# Nanobody variants against a Streptomyces hemerythrin-like protein

The target is a hemerythrin-like domain-containing protein from Streptomyces, and the sequence used here may be just one domain of it. The site is mostly helical, with a short loop, and combines hydrophobic side chains with many acidic ones.

Target sequence: MSPEDEATAHLLVTAAFHDAAARADEQGDPSIGDFSRAVLRQFEEHQHLEGALYAVVMRYAQEHASPEDVAALRRWMGEVTGS

Starting nanobody: QVQLQESGGGLVQAGGSLRLSCAASGNISSISTMGWYRQAPGKERELVASIFGRSYPVYADSVKGRFTISRDNAKNTVYLQMNSLKPEDTAVYYCAANERRRSFLSYRNPDRVDYWGQGTQVTVSS

Backbone model:
Amino acid sequence: MSPEDEATAHLLVTAAFHDAAARADEQGDPSIGDFSRAVLRQFEEHQHLEGALYAVVMRYAQEHASPEDVAALRRWMGEVTGS
Amino acid sequence: QVQLQESGGGLVQAGGSLRLSCAASGNISSISTMGWYRQAPGKERELVASIFGRSYPVYADSVKGRFTISRDNAKNTVYLQMNSLKPEDTAVYYCAANERRRSFLSYRNPDRVDYWGQGTQVTVSS
């Protein structure tokens, strides 16, 4: 696994769920805010992201990050899913 | 083009606090990251803190727990709250911004920064 791809993916996962939490707080939706923070805690502690949540990170990256970062994220996802 | 305007620098005693501000103007719609760097005399420019997107901060180890970066998205302004200042924090502090086309990892390399402010002096006396 490329160290740069892993570093990029970790930044994107954390940025995506920080963004989700911030949006939830602005909208007054504590349920989504709390979920997003719990995802971040699990990821920081265990370096693990549930497979259903990969689409959230990819959508964030496609909207906010460079094509280079999107490619790095795709490579990382392929490696961590054990394909 | 993007212009960055810093304010809030000055002279402060050790243990004191300062708050820096950086307002972005111009074609700011493509800016994805903003941050603060500093350069002490005779040293290389180094990252202090960066904020990704709406709210995700990253800090240099030397400032964790003492400095807080925040962003007012409505004003396109980034702040650096500096508490418990030490003489080694003395430096020129530069606001920085990157366009979305830059990798998020670019924040660690000053040579990959798209826009710089002119800098504001922070001097911490013992």
């Amino acid at each position: 696994m490329s160290p740069e791809d892993e570093a990029t993916a970790h930044l994107l996962v954390t940025a995506a769920f920080h963004d989700a939490a911030a949006r939830a707080d602005e909208q007054g939706d504590p349920s989504i805010g709390d979920f997003s923070r719990a995802v971040l805690r699990q990821f920081e502690e265990h370096q693990h992201l549930e497979g259903a949540l990969y689409a959230v990170v990819m959508r964030y990256a496609q909207e906010h990050a460079s094509p280079e970062d999107v490619a790095a994220l795709r490579r990382w996802m392929g490696e961590v899913t054990g394909s | 083009q993007v212009q960055l305007q810093e304010s809030g620098g000055g002279l402060v005693q050790a243990g004191g606090s300062l708050r820096l501000s950086c307002a972005a103007s111009g074609n700011i719609s493509s800016i994805s990251t903003m941050g603060w760097y500093r350069q002490a005399p005779g040293k290389e420019r180094e990252l202090v803190a960066s904020i990704f997107g709406r709210s995700y901060p990253v800090y240099a180890d030397s400032v964790k727990g003492r400095f807080t970066i925040s962003r007012d998205n409505a004003k396109n302004t980034v702040y650096l709250q500096m508490n418990s200042l030490k003489p080694e924090d003395t430096a020129v502090y530069y606001c920085a911004a990157n366009e979305r086309r830059r990798s998020f990892l670019s924040y660690r390399n000053p040579d990959r920064v798209d826009y710089w402010g002119q800098g504001t002096q922070v001097t911490v006396s013992s």

Residues are numbered sequentially along each chain, without an antibody numbering scheme. Every structure and every gain, loss or lack of change described here is estimated by computation, not measured.

The nanobody binds in the model mainly through two loops. CDR2 faces the target helix running from L11 to E26, while CDR3 reaches target residues between E4 and L12 and between Y60 and D69. All replacements are in the binder. Each variant is compared with the parent sequence, the best design up to that point.

## S32A/F52Q/S103A

Q: What does S32A/F52Q/S103A do to the starting nanobody?

A: It is predicted to be highly damaging, and no reliable binding mode emerges. In the parent sequence, S32 in CDR1 grazes target H64, F52 in CDR2 rests against target L11, and S103 in CDR3 hydrogen-bonds to target D69. The variant removes both hydroxyls and makes a hydrophobic position polar, so the cause cannot be singled out here.

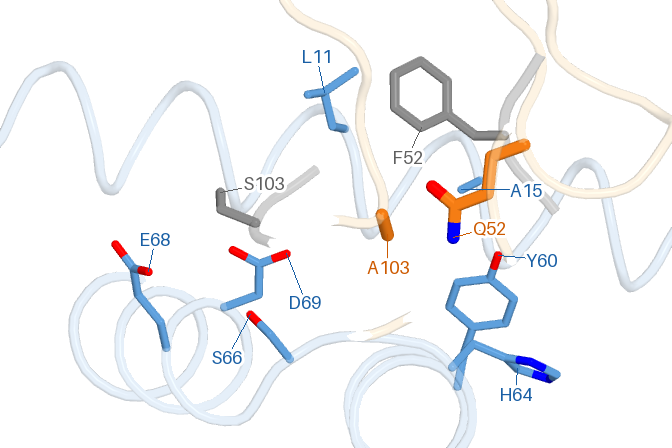
F52Q and S103A overlaid on the parent pose near target L11 and D69, with old side chains gray, new ones orange and target residues blue. Throughout, dashed lines are the polar contacts of just the one model drawn; the text counts only contacts that most of the models share.

## R100L

Q: How does R100L in CDR3 fare?

A: It is expected to reduce affinity sharply, leaving the complex uncertain. Binder R100 lies along the end of a target helix and hydrogen-bonds to the backbone of Q62, E63 and A65. Helix ends like this expose carbonyl oxygens that suit a positively charged donor. Leucine cannot donate such bonds, which probably explains the loss.

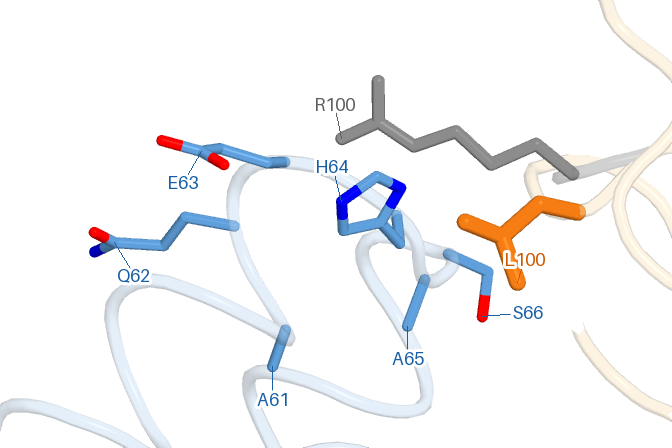
R100L overlaid on the parent pose beside target Q62, E63 and A65.

## R54K/S103D/L105Y

Q: What follows from R54K/S103D/L105Y?

A: The combination is computed to be very unfavorable, with no dependable placement on the target. In the parent sequence, R54 forms salt bridges with target D19 and E26, and L105 sits against target E4, A7 and L11. Lysine keeps the charge with less reach, tyrosine adds bulk, and D103 would bring an acid next to target D69. That repulsion is a plausible but unseparated cause.

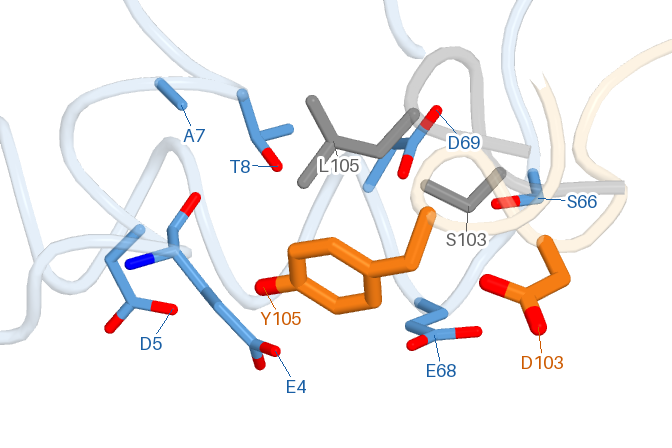
L105Y and S103D overlaid on the parent pose near target E4, A7 and D69.

## S103Y

Q: What is the effect of S103Y?

A: A steep drop in affinity is expected, and the model cannot settle on a bound arrangement. Tyrosine keeps a hydroxyl but holds it much farther from the backbone. It may be too large to sit where binder S103 bonds to target D69.

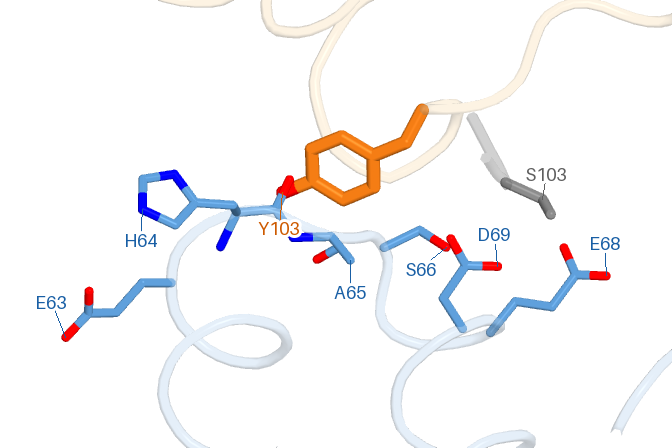
S103Y overlaid on the parent pose near target S66, E68 and D69.

## R101W

Q: How does the design respond to R101W in CDR3?

A: This replacement is predicted to be severely damaging and yields no trustworthy complex. Binder R101 only brushes target S66, so its contacts do not explain the result. Loop shape or the loss of positive charge near an acidic surface could be involved.

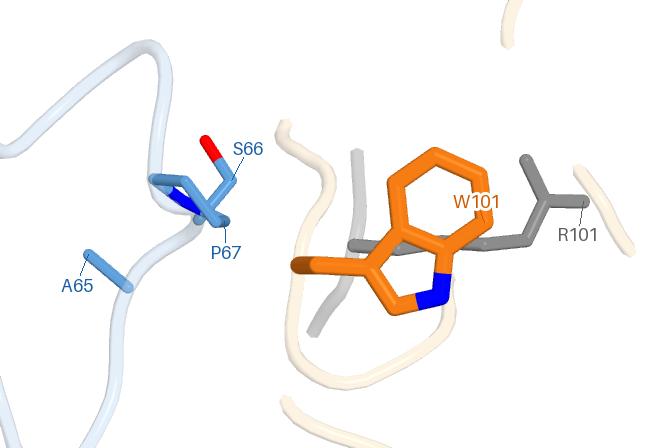
R101W overlaid on the parent pose beside target A65, S66 and P67.

## Y56R/R100I/F104S

Q: What happens with Y56R/R100I/F104S?

A: The variant is computed to be strongly unfavorable, and its position on the target is unresolved. In the parent sequence, Y56 covers target T14, A15 and H18, while F104 meets target L12, Y60 and A65. Both rings give way to polar side chains, and isoleucine lacks the donors of R100. Any of these could contribute.

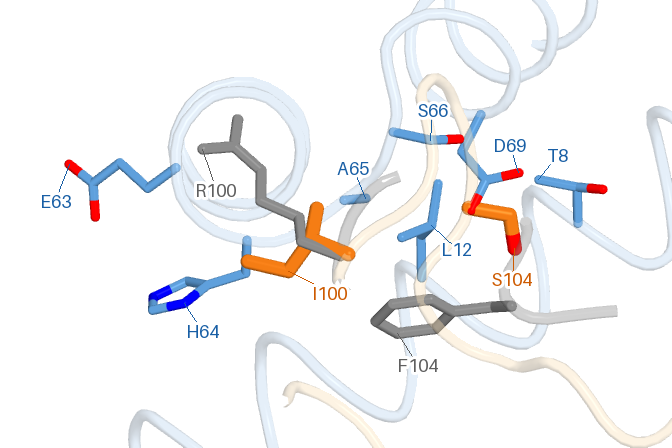
R100I and F104S overlaid on the parent pose near target L12, E63 and A65.

## S55M/Y56E/R100K

Q: And S55M/Y56E/R100K?

A: It is expected to reduce affinity greatly, with no credible bound structure. Methionine cannot reproduce the hydrogen bond from binder S55 to the backbone of target H18. Glutamate trades the Y56 ring for a negative charge near target D19. Lysine is the conservative replacement here, and its own effect cannot be read from this variant.

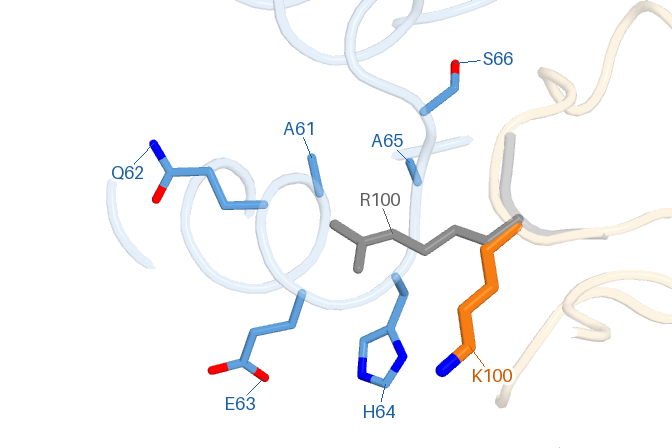
R100K overlaid on the parent pose beside target Q62, E63 and A65.

## F52L/Y56G/F104I

Q: Where does F52L/Y56G/F104I lead?

A: It is predicted to be very damaging, and the docking becomes unreliable. Binder F52, Y56 and F104 together cover a largely hydrophobic target patch that includes L11, L12, A15 and Y60. Leucine and isoleucine are smaller than the rings they replace, and glycine has no side chain, so the patch may be left poorly covered.

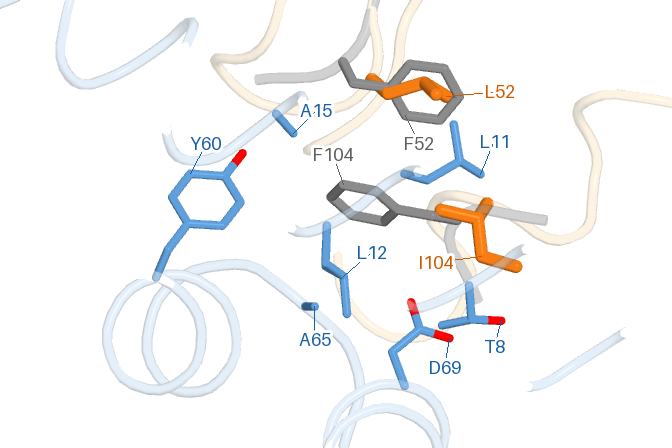
F104I and F52L overlaid on the parent pose near target L11, L12 and Y60.

## Y56I/R100L/R102T

Q: What is the outcome of Y56I/R100L/R102T?

A: It is computed to be highly unfavorable, without a well-defined complex. Binder R102 only skims target S66 and D69, and isoleucine lacks the flat face that Y56 presents to target H18. R100L is very damaging alone in the predictions, so this variant says little about the other replacements.

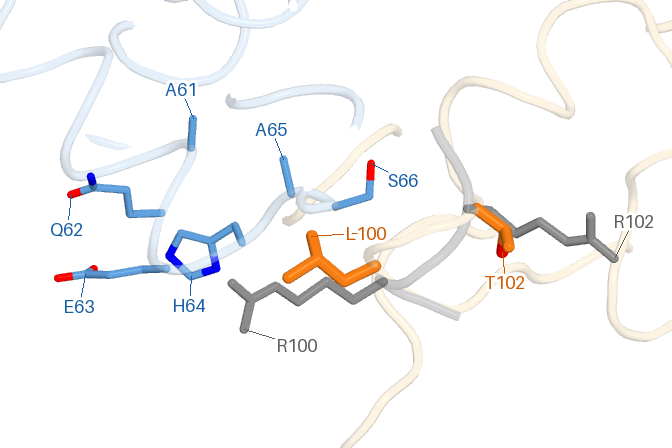
R100L and R102T overlaid on the parent pose near target E63, A65 and S66.

## S103A

Q: What does S103A do by itself?

A: A large reduction in affinity is expected, with no convincing binding mode. Alanine removes only the hydroxyl, which suggests that the starting nanobody depends on its hydrogen bond to target D69. This replacement could be enough to account for the S32A/F52Q/S103A result. The starting sequence remains the parent.

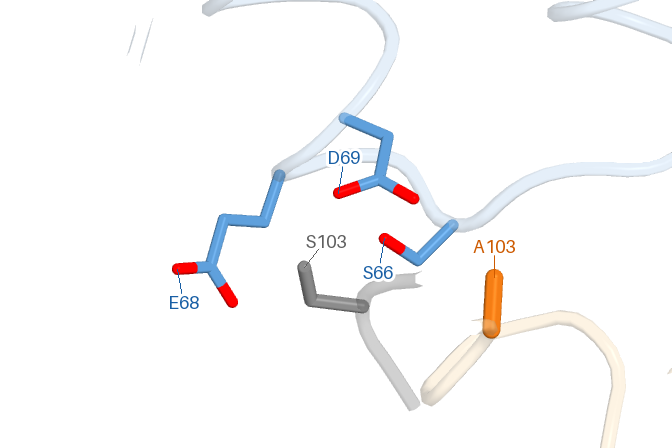
S103A overlaid on the parent pose near target S66, E68 and D69.

## R54W

Q: How does R54W in CDR2 fare?

A: It is predicted to be advantageous and becomes the parent sequence. Arginine forms salt bridges with target D19 and E26 but also sits near the like charge of target R23. Tryptophan lies across D19, A22, R23 and E26, and its backbone hydrogen-bonds to D19. A broad, neutral ring may suit this mixed-charge helix face better than a cation.

Elsewhere, binder F52 gains contact with target L12, A15 and Y60, while F104 leaves target L12. The bonds from S55 to the target H18 backbone and from S103 to target D69 disappear, so neither is needed in every background.

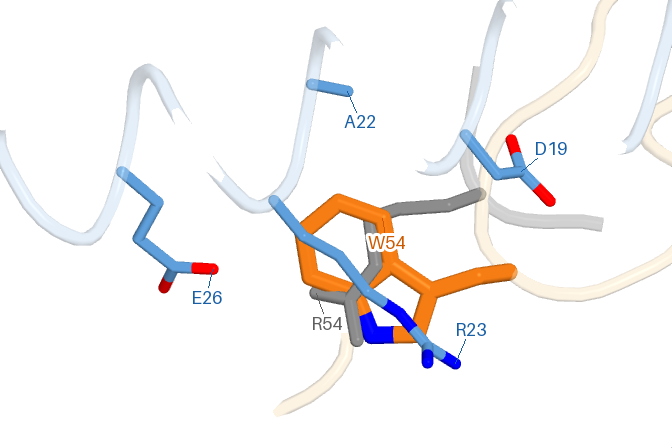
R54W beside target D19, A22, R23 and E26.

## Y56F

Q: What comes of Y56F?

A: It is computed to be unfavorable and is not kept. Phenylalanine retains tyrosine's contacts with target L11, T14, A15 and H18 and the backbone bond to D19, so the local contacts do not explain the loss. Binder F52 withdraws from target L12, A15 and Y60, although F104 gains target L12 and H64 and S103 regains its bond to target D69.

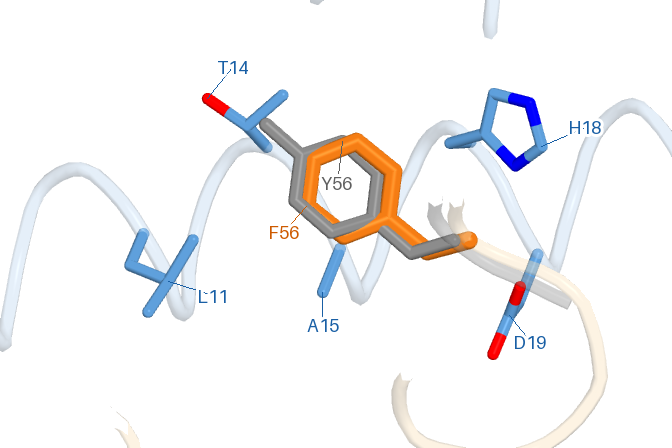
Y56F among target L11, T14, A15, H18 and D19.

## S103H

Q: What is the effect of S103H?

A: It is expected to reduce affinity, so serine stays. In this parent sequence S103 simply rests against target E68. Histidine keeps that contact, reaches target T8 and hydrogen-bonds to D69, while binder F104 gains target L12 and D69. These added contacts do not account for the decline, and they show that more contacts need not mean a better prediction.

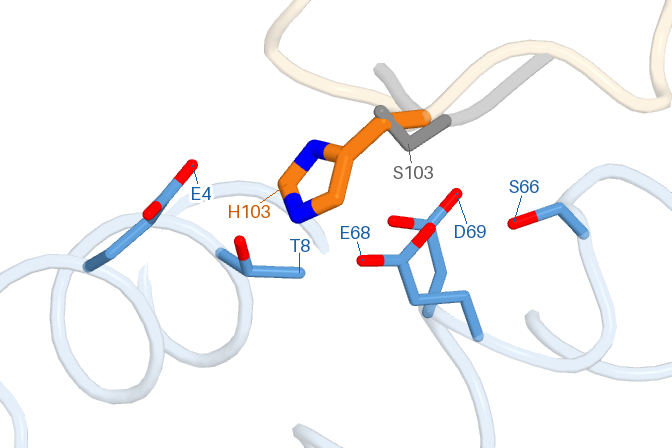
S103H near target T8, E68 and D69.

## R100K/R102G/F104W

Q: What does R100K/R102G/F104W do within CDR3?

A: The combination is computed to be favorable and is carried forward with W54. Where binder F104 meets only L11 of the target's hydrophobic patch, W104 spreads over L11, L12, Y60, H64 and A65, keeping the backbone bond to D69. K100 retains a hydrogen bond to the target E63 backbone and contact with H64, but loses arginine's other bonds. G102 adds a backbone bond to target S66.

Binder S32 now bonds to the target H64 backbone and S103 to target D69, while F52 gives up target L12, A15 and Y60. The larger ring may fill the patch better, but no replacement can be credited individually.

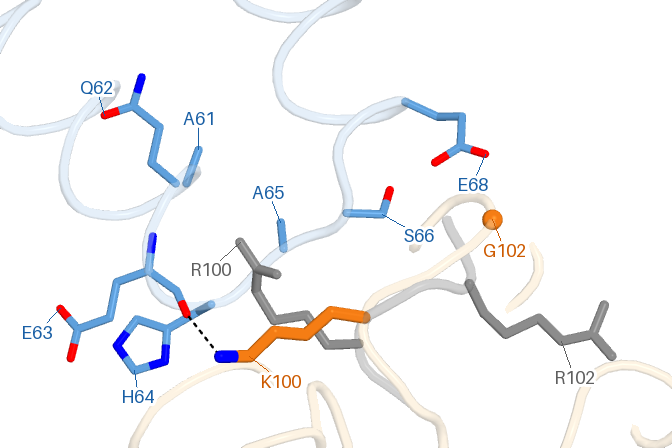
R100K and R102G near target E63, H64, A65 and S66.

## G102K

Q: How does G102K affect the design?

A: It is expected to enhance affinity and joins the parent sequence. Lysine loses glycine's backbone bond to target S66 and makes only glancing contact with S66 and D69. Binder K100 gains target A65, S103 exchanges its bond to target D69 for contact with E68, and F52 and Y56 leave target L11. These shifts offer no clear explanation, though restoring positive charge near the acidic E68 and D69 may help.

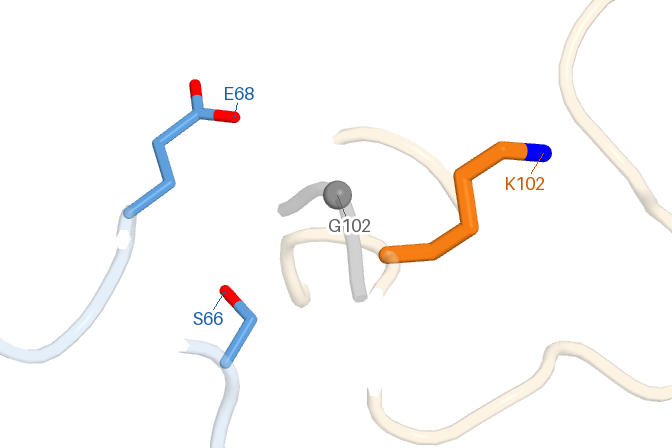
G102K near target S66 and E68.

## S32W/S55D/Y56F

Q: What happens with S32W/S55D/Y56F?

A: It is predicted to be severely damaging, and no reliable complex remains. Binder S55 now hydrogen-bonds to target D19 through both side chain and backbone, so aspartate would set acid against acid. Tryptophan adds bulk where S32 skims target H64, and Y56F is already computed to be unfavorable in an earlier background. Their shares cannot be separated.

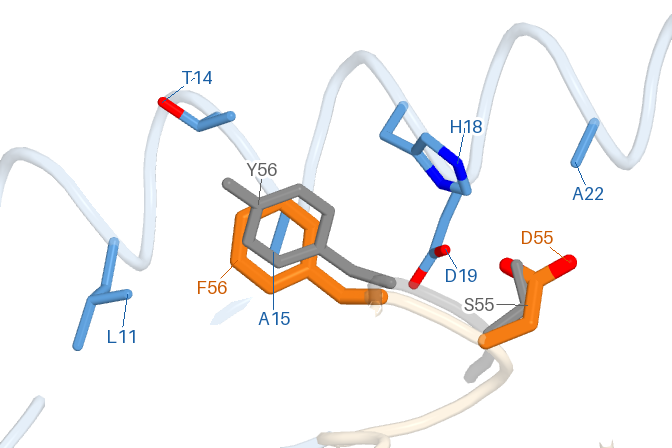
Y56F and S55D overlaid on the parent pose near target A15, H18 and D19.

## Y56N

Q: How does Y56N fare?

A: It is computed to be very unfavorable, with no clear placement on the target, and tyrosine is retained. Asparagine is small and polar, and probably cannot cover target T14, A15 and H18 as the binder's ring does.

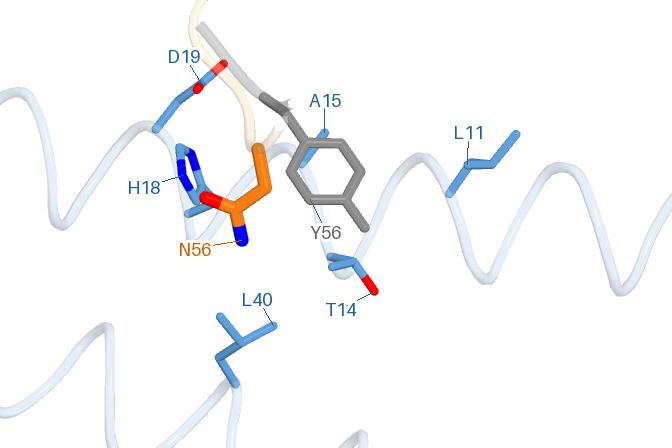
Y56N overlaid on the parent pose near target T14, A15, H18 and D19.

## The resulting design

The best design is R54W/R100K/R102K/F104W. It is predicted to be far better than the starting nanobody, and its interface is modelled with confidence.

Final sequence: QVQLQESGGGLVQAGGSLRLSCAASGNISSISTMGWYRQAPGKERELVASIFGWSYPVYADSVKGRFTISRDNAKNTVYLQMNSLKPEDTAVYYCAANEKRKSWLSYRNPDRVDYWGQGTQVTVSS

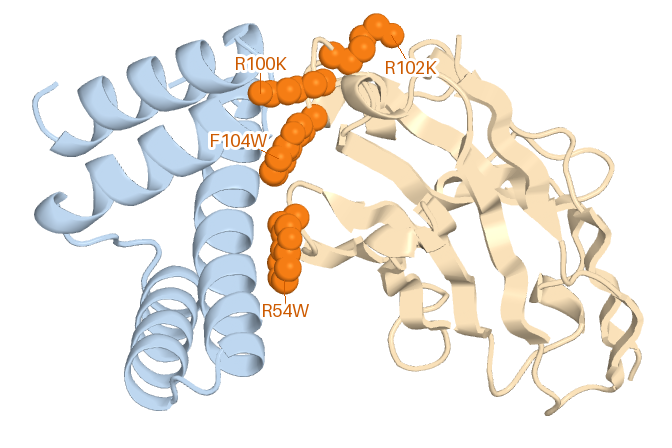
The whole final complex, with the target pale blue, the binder pale orange and side chains that differ from the start as orange spheres.

## What this target wants from a binder

In CDR2, the predictions favor tryptophan at 54 across target D19, A22, R23 and E26, and tyrosine at 56 over target T14, A15 and H18. Between them, serine at 55 hydrogen-bonds to target D19, while binder P57 also rests on target H18.

In CDR3, they favor a large aromatic at 104 for the target patch around L11, L12, A15 and Y60, although tryptophan is tested only in combination. Position 100 appears to need a long, positive donor for the target backbone near E63. Lysine is preferred to glycine at 102 and serine to every alternative tried at 103, while binder L105 covers target E4 and A7.

The predictions argue against leucine at 100, tryptophan at 101, and replacing Y56, even with phenylalanine. Evidence from combined replacements also cautions against smaller side chains at 104 and acidic ones facing target D19 or D69.